Biochemist: The target is a bacterial pyridoxamine 5'-phosphate oxidase, or possibly one domain of it: MLNEKLLEVLSHSTDGAISIVTNGDDGPHLVNTWNSYVVVTPEDKLLIPAYGYNKTEKNLSVHNDVTLSIASKEIQGYKAKGTGFILKGTTRFLKSGEDFERMKEKFSWVRAVLEITVSSAKQML

The starting binder is a nanobody: QVQLVESGGGLVQAGGSLRLSCAASGLNLNNITMAWFRRAPGKEREFVAAIIWTLGTTYYADSVKGRFTISRDHAKNTVSLQMNSLRPEDTAVYYCAADYLLNAARRTRPSFYSYWGQGTRVTVSA

Predicted starting complex, target first:
């Protein structure tokens, strides 16, 4: 079950930027998306539409571990307004199937869907 | 086999109340956004209210705030819309819709909902 404050962050009216980090043999590679692009399945998986992400996909084909930073300035954190999470998980890139087609309906430009199975979600502030 | 089935529509006098229900079957509601939309004659579908099933957080169109209440029943897998202080301009076909967790910009847009009921008619007479 995903953390409810993380779900509040992802569903909030004010958007935020998400960083997605993968590791290649040439070091870390970072790409971005938006809180508003993340779709959360009933199975507690994150679906992220990818247009590019070619290096990200290459890195994940070797080691499918991913780290994400997800935040909002509008959700109450530990001490003040503003909270954020570091997520770790494992991934698949979907290029066909029901979840891919569903995401293509929402994001017509999608090349592939980054599916993330979350292993941890740590609130950092 | 996902099905959303609305019920509770009918004819009511202005100032009256009506309660709509939407029964969901074949769908795991964890992290699902459930919403009510309505379509008045000659108009496009407009957002009425939504609830995020897991969180219980609710959202309302400005035109219905304070008059309508959306709620969930975990035991029955249903979402209800209690409509109080009804006005003739609330006359419409009311539709239940569902999709994965949606933020505010997507939550009010019919095109982001994959599952739809067939609608229930509400008529508010002067």
């Amino acid at each position: 079950m995903l953390n409810e404050k993380l779900l509040e962050v992802l569903s909030h009216s004010t958007d935020g930027a998400i960083s997605i980090v993968t590791n290649g043999d040439d070091g870390p590679h970072l790409v971005n998306t938006w809180n508003s692009y993340v779709v959360v399945t009933p199975e507690d998986k994150l679906l992220i539409p990818a247009y590019g992400y070619n290096k990200t996909e290459k890195n994940l084909s070797v080691h499918n571990d991913v780290t994400l930073s997800i935040a909002s300035k509008e959700i109450q954190g530990y001490k003040a307004k503003g909270t954020g999470f570091i997520l770790k998980g494992t991934t698949r890139f979907l290029k066909s199937g029901e979840d891919f087609e569903r995401m293509k309906e929402k994001f017509s430009w999608v090349r592939a869907v980054l599916e993330i199975t979350v292993s941890s979600a740590k609130q950092m502030l | 086999q996902v099905q959303l089935v609305e019920s509770g529509g009918g004819l009511v006098q202005a100032g009256g109340s009506l309660r709509l229900s939407c029964a969901a079957s074949g769908l795991n509601l964890n992290n699902i956004t459930m919403a009510w939309f309505r379509r008045a004659p000659g108009k496009e579908r407009e957002f009425v209210a939504a609830i995020i099933w897991t969180l219980g957080t609710t959202y309302y169109a400005d035109s219905v705030k304070g008059r309508f209440t959306i709620s969930r029943d975990h035991a029955k897998n249903t979402v209800s819309l209690q409509m109080n202080s009804l006005r003739p301009e609330d006359t419409a076909v009311y539709y239940c819709a569902a999709d994965y967790l949606l933020n505010a910009a997507r939550r009010t847009r019919p095109s982001f909902y994959s599952y739809w009921g067939q609608g229930t008619r509400v008529t508010v007479s002067a």

How does it sit, numbering each chain sequentially rather than by an antibody scheme?

Structural biologist: Its CDR1 loop lies against target Val40 to Asp44, and CDR2 against the helix bearing target Glu4, Leu7 and Glu8. CDR3 covers the strand around target Val39 and reaches target Ser11, Arg102 and Lys106. Every structure and outcome here is computed, and none is measured in a lab.

Biochemist: The first trial makes the binder mutations Asn30Met and Leu55Asp. What happens?

Structural biologist: Binder Asn30 hydrogen-bonds to target Asp44 and the Pro42 backbone, while binder Leu55 rests on target Glu4, Leu7 and Glu8. The pair comes out far behind in the prediction, with no reliable placement. Repulsion between aspartate and those glutamates may contribute.

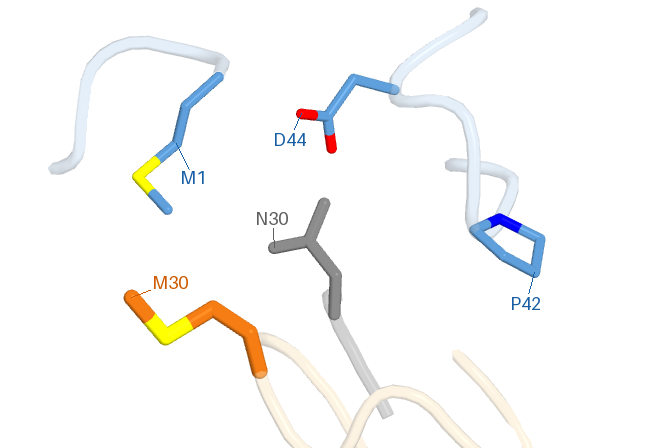
Binder Asn30Met near target Pro42 and Asp44, with the old side chain gray, the new one orange and target residues blue. The close-ups each come from a single predicted structure, whose polar contacts are dashed; the text goes by what most predictions agree on, which may be fewer bonds.

Biochemist: What about Leu55Phe with Tyr100Phe?

Structural biologist: Binder Leu55 covers that helix, while binder Tyr100 lies against target Val39, Thr41, Pro42, Leu47 and Arg102 and hydrogen-bonds to target Asp99. This variant falls behind. The helix contacts persist, but binder Phe100 loses target Asp99 and Leu47, which may explain the cost.

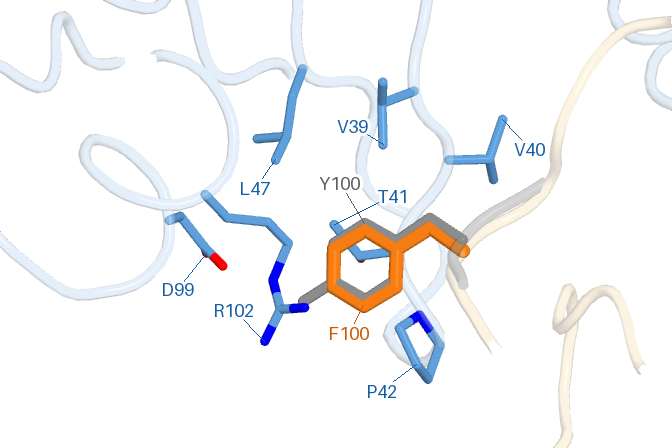
Binder Tyr100Phe among target Val39, Pro42, Leu47, Asp99 and Arg102.

Biochemist: And Leu55Ile with Tyr115Phe?

Structural biologist: Binder Leu55 has its helix contacts, and binder Tyr115 hydrogen-bonds to target Arg102. The prediction is about level with the start. Isoleucine covers the same helix residues and phenylalanine leans on the arginine, so that hydroxyl seems dispensable. Neither mutation is kept.

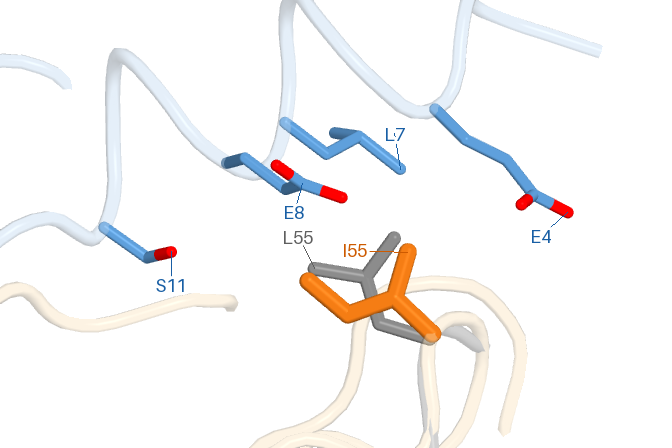
Binder Leu55Ile beside target Glu4, Leu7 and Glu8.

Biochemist: How do Asn30Tyr and Leu101Ile fare?

Structural biologist: Binder Asn30 bonds to target Pro42 and Asp44, and binder Leu101 nestles among target Leu7, Leu10, Ser11 and Val40. They come out behind. Tyrosine still bonds to the aspartate, but isoleucine finds no stable contact, perhaps because branching near the backbone suits this spot poorly.

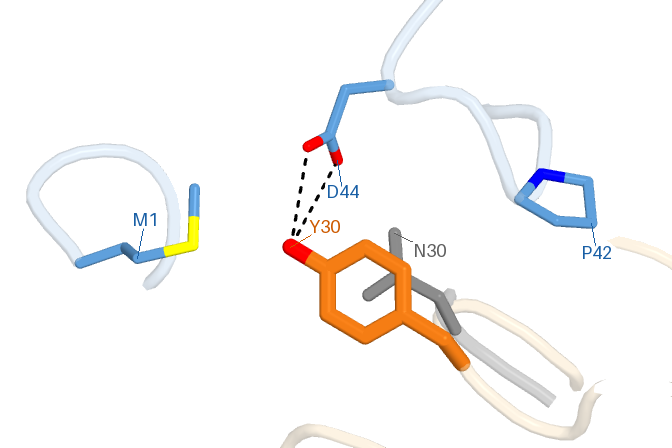
Binder Asn30Tyr near target Met1, Pro42 and Asp44.

Biochemist: What do Ala104Leu and Phe112Gln do?

Structural biologist: Binder Ala104 touches target Ser13, and binder Phe112 touches target Lys106. The pair comes out ahead in the prediction and becomes the best design so far. Binder Leu104 adds a backbone-to-backbone hydrogen bond with target Ser11, while binder Gln112 adds a backbone hydrogen bond to target Lys106, which binder Leu102 now also touches. CDR3 may be better seated, though neither mutation can take sole credit.

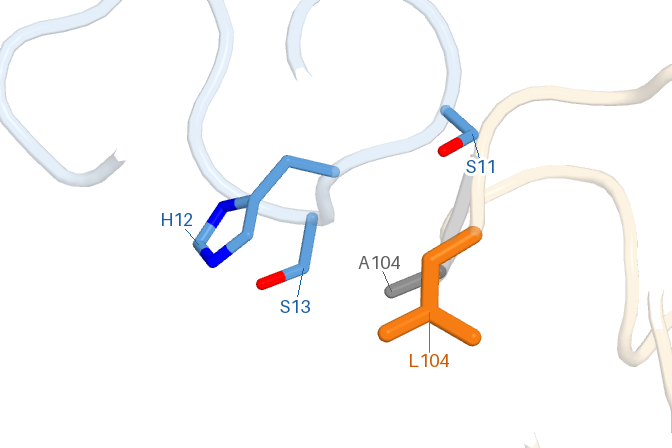
Binder Ala104Leu beside target Ser11, His12 and Ser13.

Biochemist: Building on that, what about Ile52His and Leu104Tyr?

Structural biologist: Binder Ile52 only grazes target Ser11, where binder Leu104 makes its backbone bond. The prediction puts this behind. Histidine makes no lasting contact, and tyrosine touches target Ser13 but loses that bond. The larger ring may shift the loop.

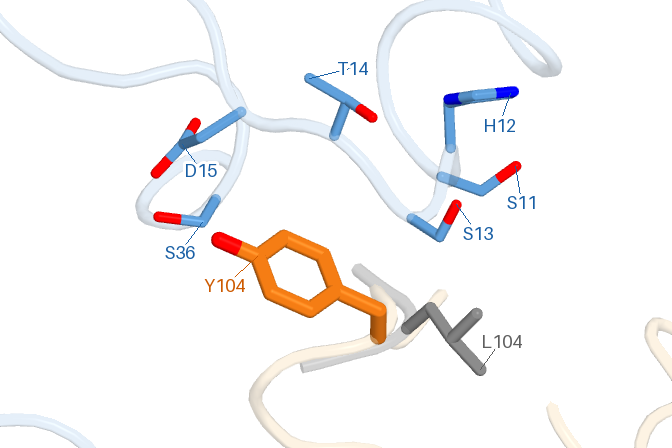
Binder Leu104Tyr near target Ser11 to Asp15 and Ser36.

Biochemist: And Tyr100Phe together with Leu101Pro?

Structural biologist: Binder Tyr100 occupies the patch around target Val39 and Leu47, while binder Leu101 touches target Leu7 and Ser11 and pairs backbones with target Val40. This lands far behind. Phenylalanine covers less of the patch, and proline has no dependable contact. Proline lacks a backbone amide hydrogen, which plausibly undermines the pairing.

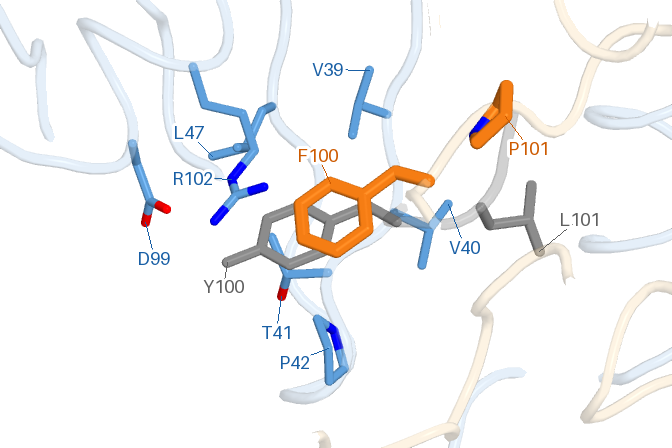
Binder Tyr100Phe and Leu101Pro near target Val39, Val40, Pro42 and Arg102.

Biochemist: What happens with Ile52Tyr and Arg106Gln?

Structural biologist: Binder Ile52 skims target Ser11, and binder Arg106 bonds to the target's Ser36 backbone and lies against its Phe107. The pair comes out behind. Tyrosine gains contact with target Ser11, but glutamine scarcely reaches the arginine's partners, probably because it is shorter.

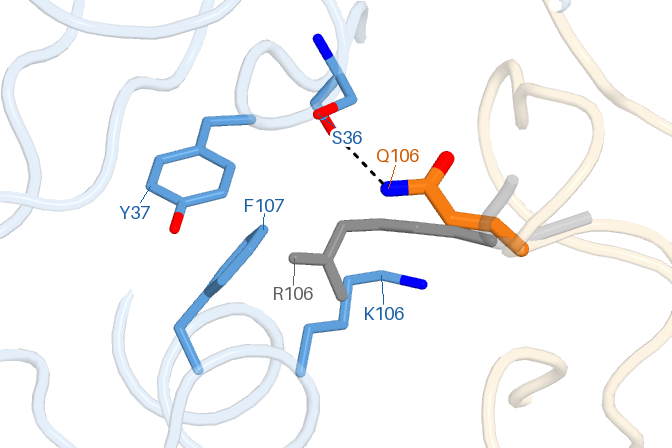
Binder Arg106Gln near target Ser36 and Phe107.

Biochemist: How about Tyr100Trp and Leu102Phe?

Structural biologist: Binder Tyr100 sits on its patch, hydrogen-bonded to target Asp99, and binder Leu102 touches target Lys106. These come out ahead, and both join the best design so far. Tryptophan covers the same residues without that bond, while phenylalanine only brushes target Leu10, Ser11 and Val38. Binder Asn103 gains a bond to the target's Thr14 backbone, though some other CDR3 contacts go. Either the broader ring or a resettled loop could be responsible.

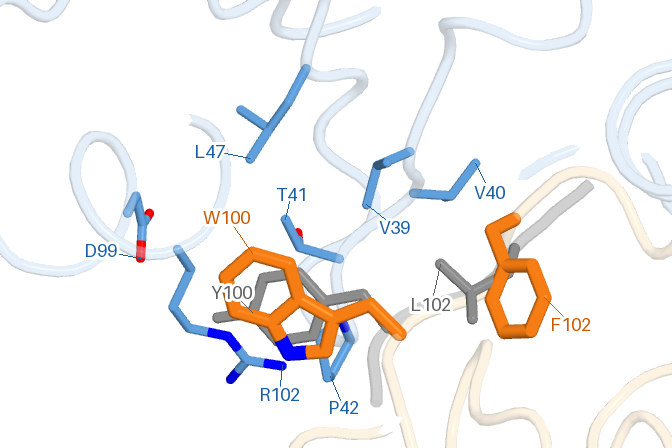
Binder Tyr100Trp and Leu102Phe with target Val39, Pro42, Leu47, Asp99 and Arg102.

Biochemist: From there, what do Asn31Pro and Leu104Ser give?

Structural biologist: Binder Asn31 hydrogen-bonds to target Asp44 and the Thr41 backbone, and binder Leu104 holds target Ser11. They finish behind in the prediction. Serine keeps the backbone bond and adds others, but proline makes only packing contacts, and binder Asn30 loses its bonds too. The CDR1 losses look the likelier cause.

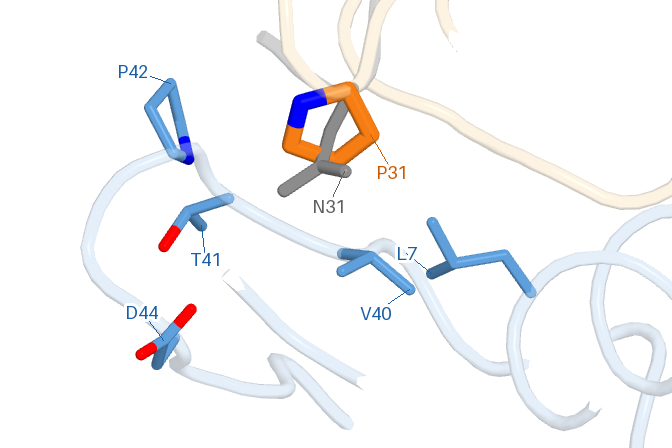
Binder Asn31Pro beside target Val40, Thr41, Pro42 and Asp44.

Biochemist: And Trp100Asp with Leu104Tyr?

Structural biologist: Binder Trp100 spans the patch around target Val39 and Leu47, and binder Leu104 bonds to target Ser11. This variant drops far behind. Aspartate touches target Pro42 and forms a salt bridge with target Arg102, while tyrosine lies on target Leu7, Ser11 and Val40 without the backbone bond. A charge pair apparently cannot offset the lost packing and loop contacts.

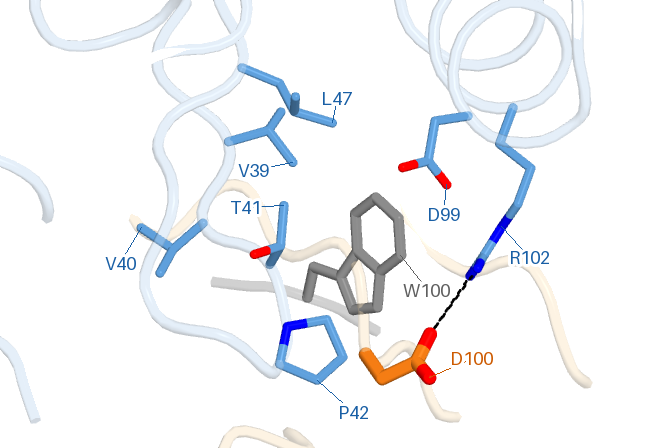
Binder Trp100Asp among target Val39, Pro42, Leu47 and Arg102.

Biochemist: What about Leu55Ala and Asp99Ser?

Structural biologist: Binder Leu55 lies on the helix around target Leu7, and the binder's Asp99 forms salt bridges with target Arg102 and Lys106. The prediction places this far behind. Alanine loses steady contact, and serine offers just a hydrogen bond to the lysine. Lost packing and lost charge pairing probably both count.

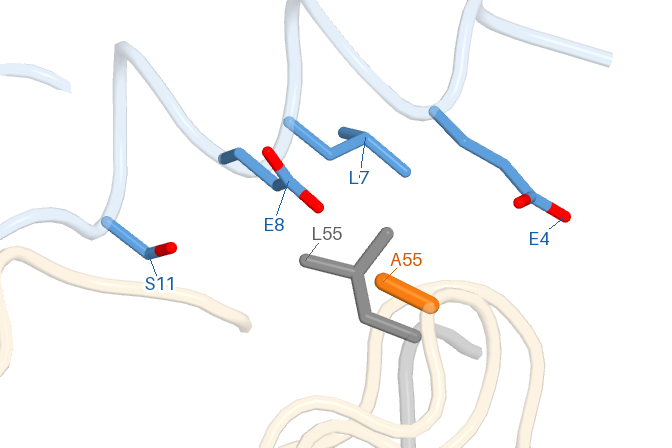
Binder Leu55Ala beside target Glu4, Leu7 and Glu8.

Biochemist: How do Asn28His and Leu55Gly compare?

Structural biologist: Binder Asn28 touches target Pro42, and binder Leu55 covers the same helix. They come out behind the best design so far. Histidine retains the proline contact, while glycine merely grazes target Glu4, so the uncovered helix is the likely cost. The drop is smaller than in the alanine trial, suggesting that losing binder Asp99 matters there.

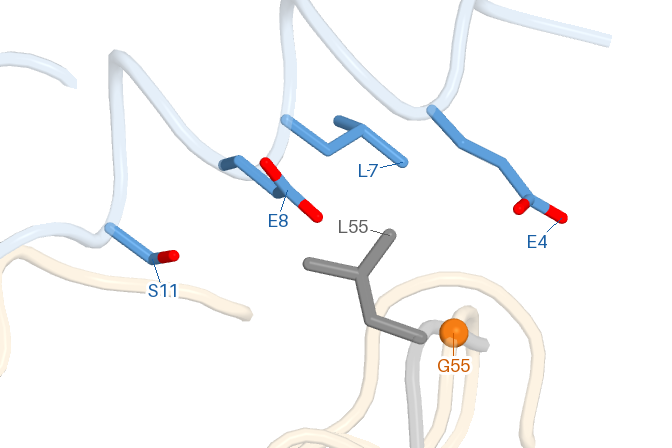
Binder Leu55Gly beside target Glu4, Leu7 and Glu8.

Biochemist: What happens with Ile32Met and Trp100Met?

Structural biologist: Binder Ile32 touches target Pro42, part of the patch under binder Trp100. The result is roughly even, and neither is carried forward. Binder Met32 keeps its contact, and binder Met100 reaches the whole patch except target Asp99. A long, flexible nonpolar chain can evidently stand in for the ring.

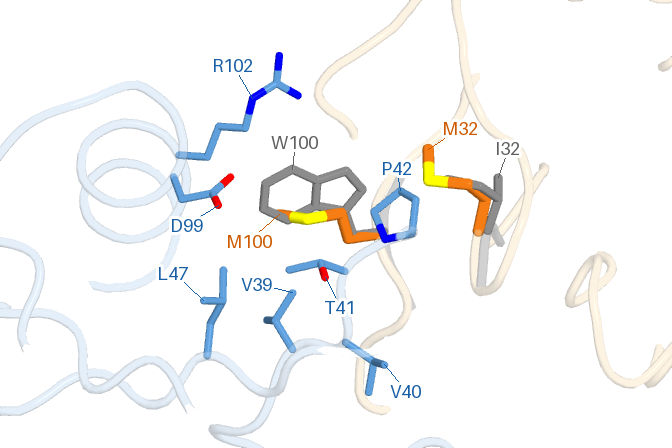
Binder Trp100Met and Ile32Met near target Val39, Pro42, Leu47 and Arg102.

Biochemist: And Trp100Tyr with Asn103Arg?

Structural biologist: Binder Trp100 covers that patch, while binder Asn103 bonds to the backbone of target His12 and Thr14. This pair trails in the prediction. Tyrosine hydrogen-bonds to target Asp99 and Arg102, arginine bonds to the target's Ser13 backbone instead, and binder Arg106 loses its bond to target Ser36. Arginine may crowd the loop, but its effect cannot be separated from the reversion.

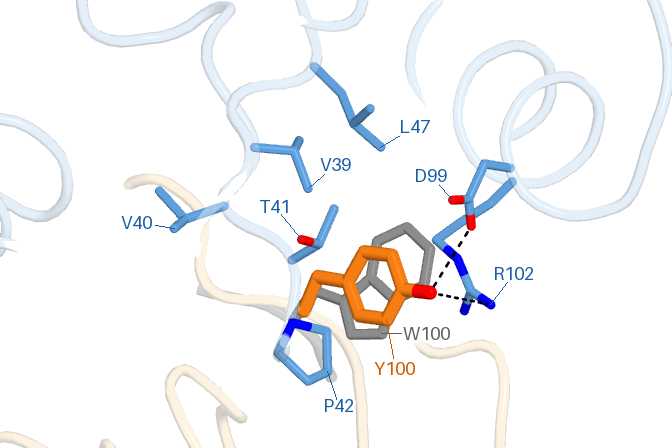
Binder Trp100Tyr among target Val39, Leu47, Asp99 and Arg102.

Biochemist: What do Asn31Asp and Leu104Val do?

Structural biologist: Binder Asn31 bonds to target Thr41 and Asp44, and binder Leu104 to target Ser11. They come out far behind, and the nanobody docks differently. Binder Asp31 pairs with target Arg102, close to the like charge of target Glu98, while valine moves to target Val40 and Pro42. Repulsion from target Asp44 may disfavor the original placement.

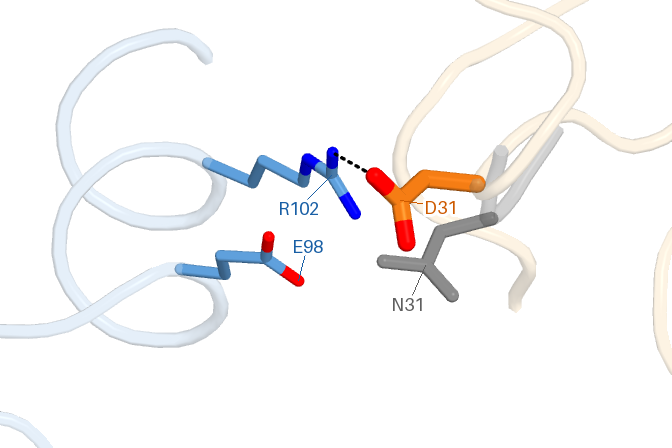
Binder Asn31Asp near target Glu98 and Arg102, with the old binder overlaid on the new pose.

Biochemist: How about Asn28Phe and Asn31His?

Structural biologist: Binder Asn28 touches target Pro42, and binder Asn31 bonds to target Asp44 and the Thr41 backbone. In the prediction this falls far behind. Phenylalanine finds no firm contact, while histidine keeps the aspartate bond but loses the backbone one. Binder Asn30 also loses its bond to target Asp44, so the larger residues may distort CDR1.

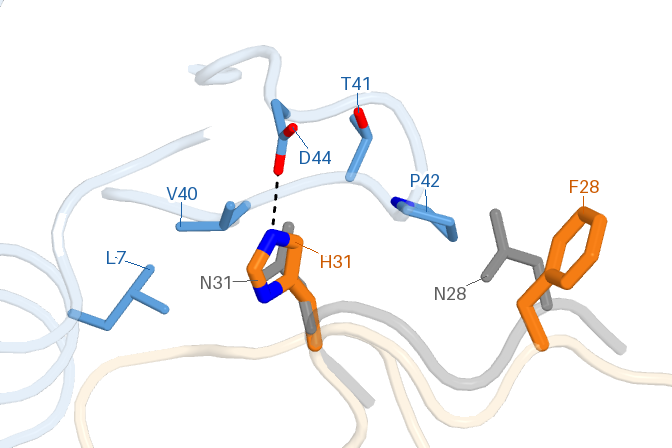
Binder Asn31His and Asn28Phe near target Thr41, Pro42 and Asp44.

Biochemist: Which design is best overall?

Structural biologist: The one carrying Tyr100Trp, Leu102Phe, Ala104Leu and Phe112Gln, which comes out far ahead of the start and has a confidently predicted interface: QVQLVESGGGLVQAGGSLRLSCAASGLNLNNITMAWFRRAPGKEREFVAAIIWTLGTTYYADSVKGRFTISRDHAKNTVSLQMNSLRPEDTAVYYCAADWLFNLARRTRPSQYSYWGQGTRVTVSA

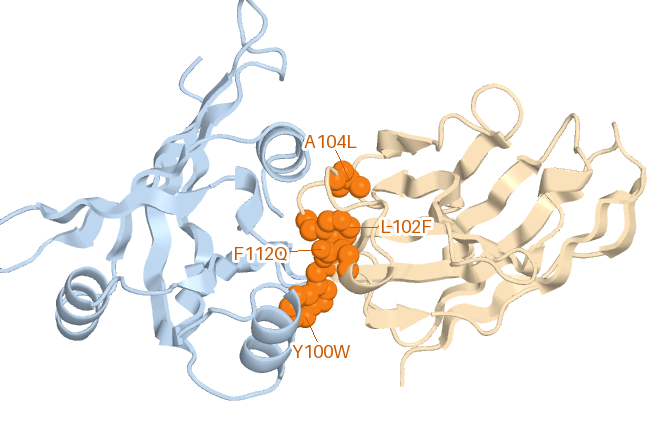
The whole final complex, target pale blue and binder pale orange, with side chains that differ from the start as orange spheres.

Biochemist: So what does this target want from a binder?

Structural biologist: Because the mutations come in pairs, preferences at single positions are inferences. The predictions favor a large, mostly nonpolar side chain at binder position 100, such as tryptophan or methionine, over target Val39, Pro42 and Leu47. They favor leucine or isoleucine at binder 55 against the target's Leu7 helix, and leucines at binder 101 and 104, whose backbones pair with target Val40 and Ser11. Binder Phe102 and Gln112 belong to the favored pairs, though their own contributions are unresolved.

Around that core, they favor binder Asn30 and Asn31 beside target Asp44, binder Asp99 facing target Arg102 and Lys106, and binder Asn103 and Arg106 bonding to the target's backbone. On the binder, they argue against aspartate at 31, 55 or 100, proline at 31 or 101, tiny side chains at 55 and tyrosine at 104.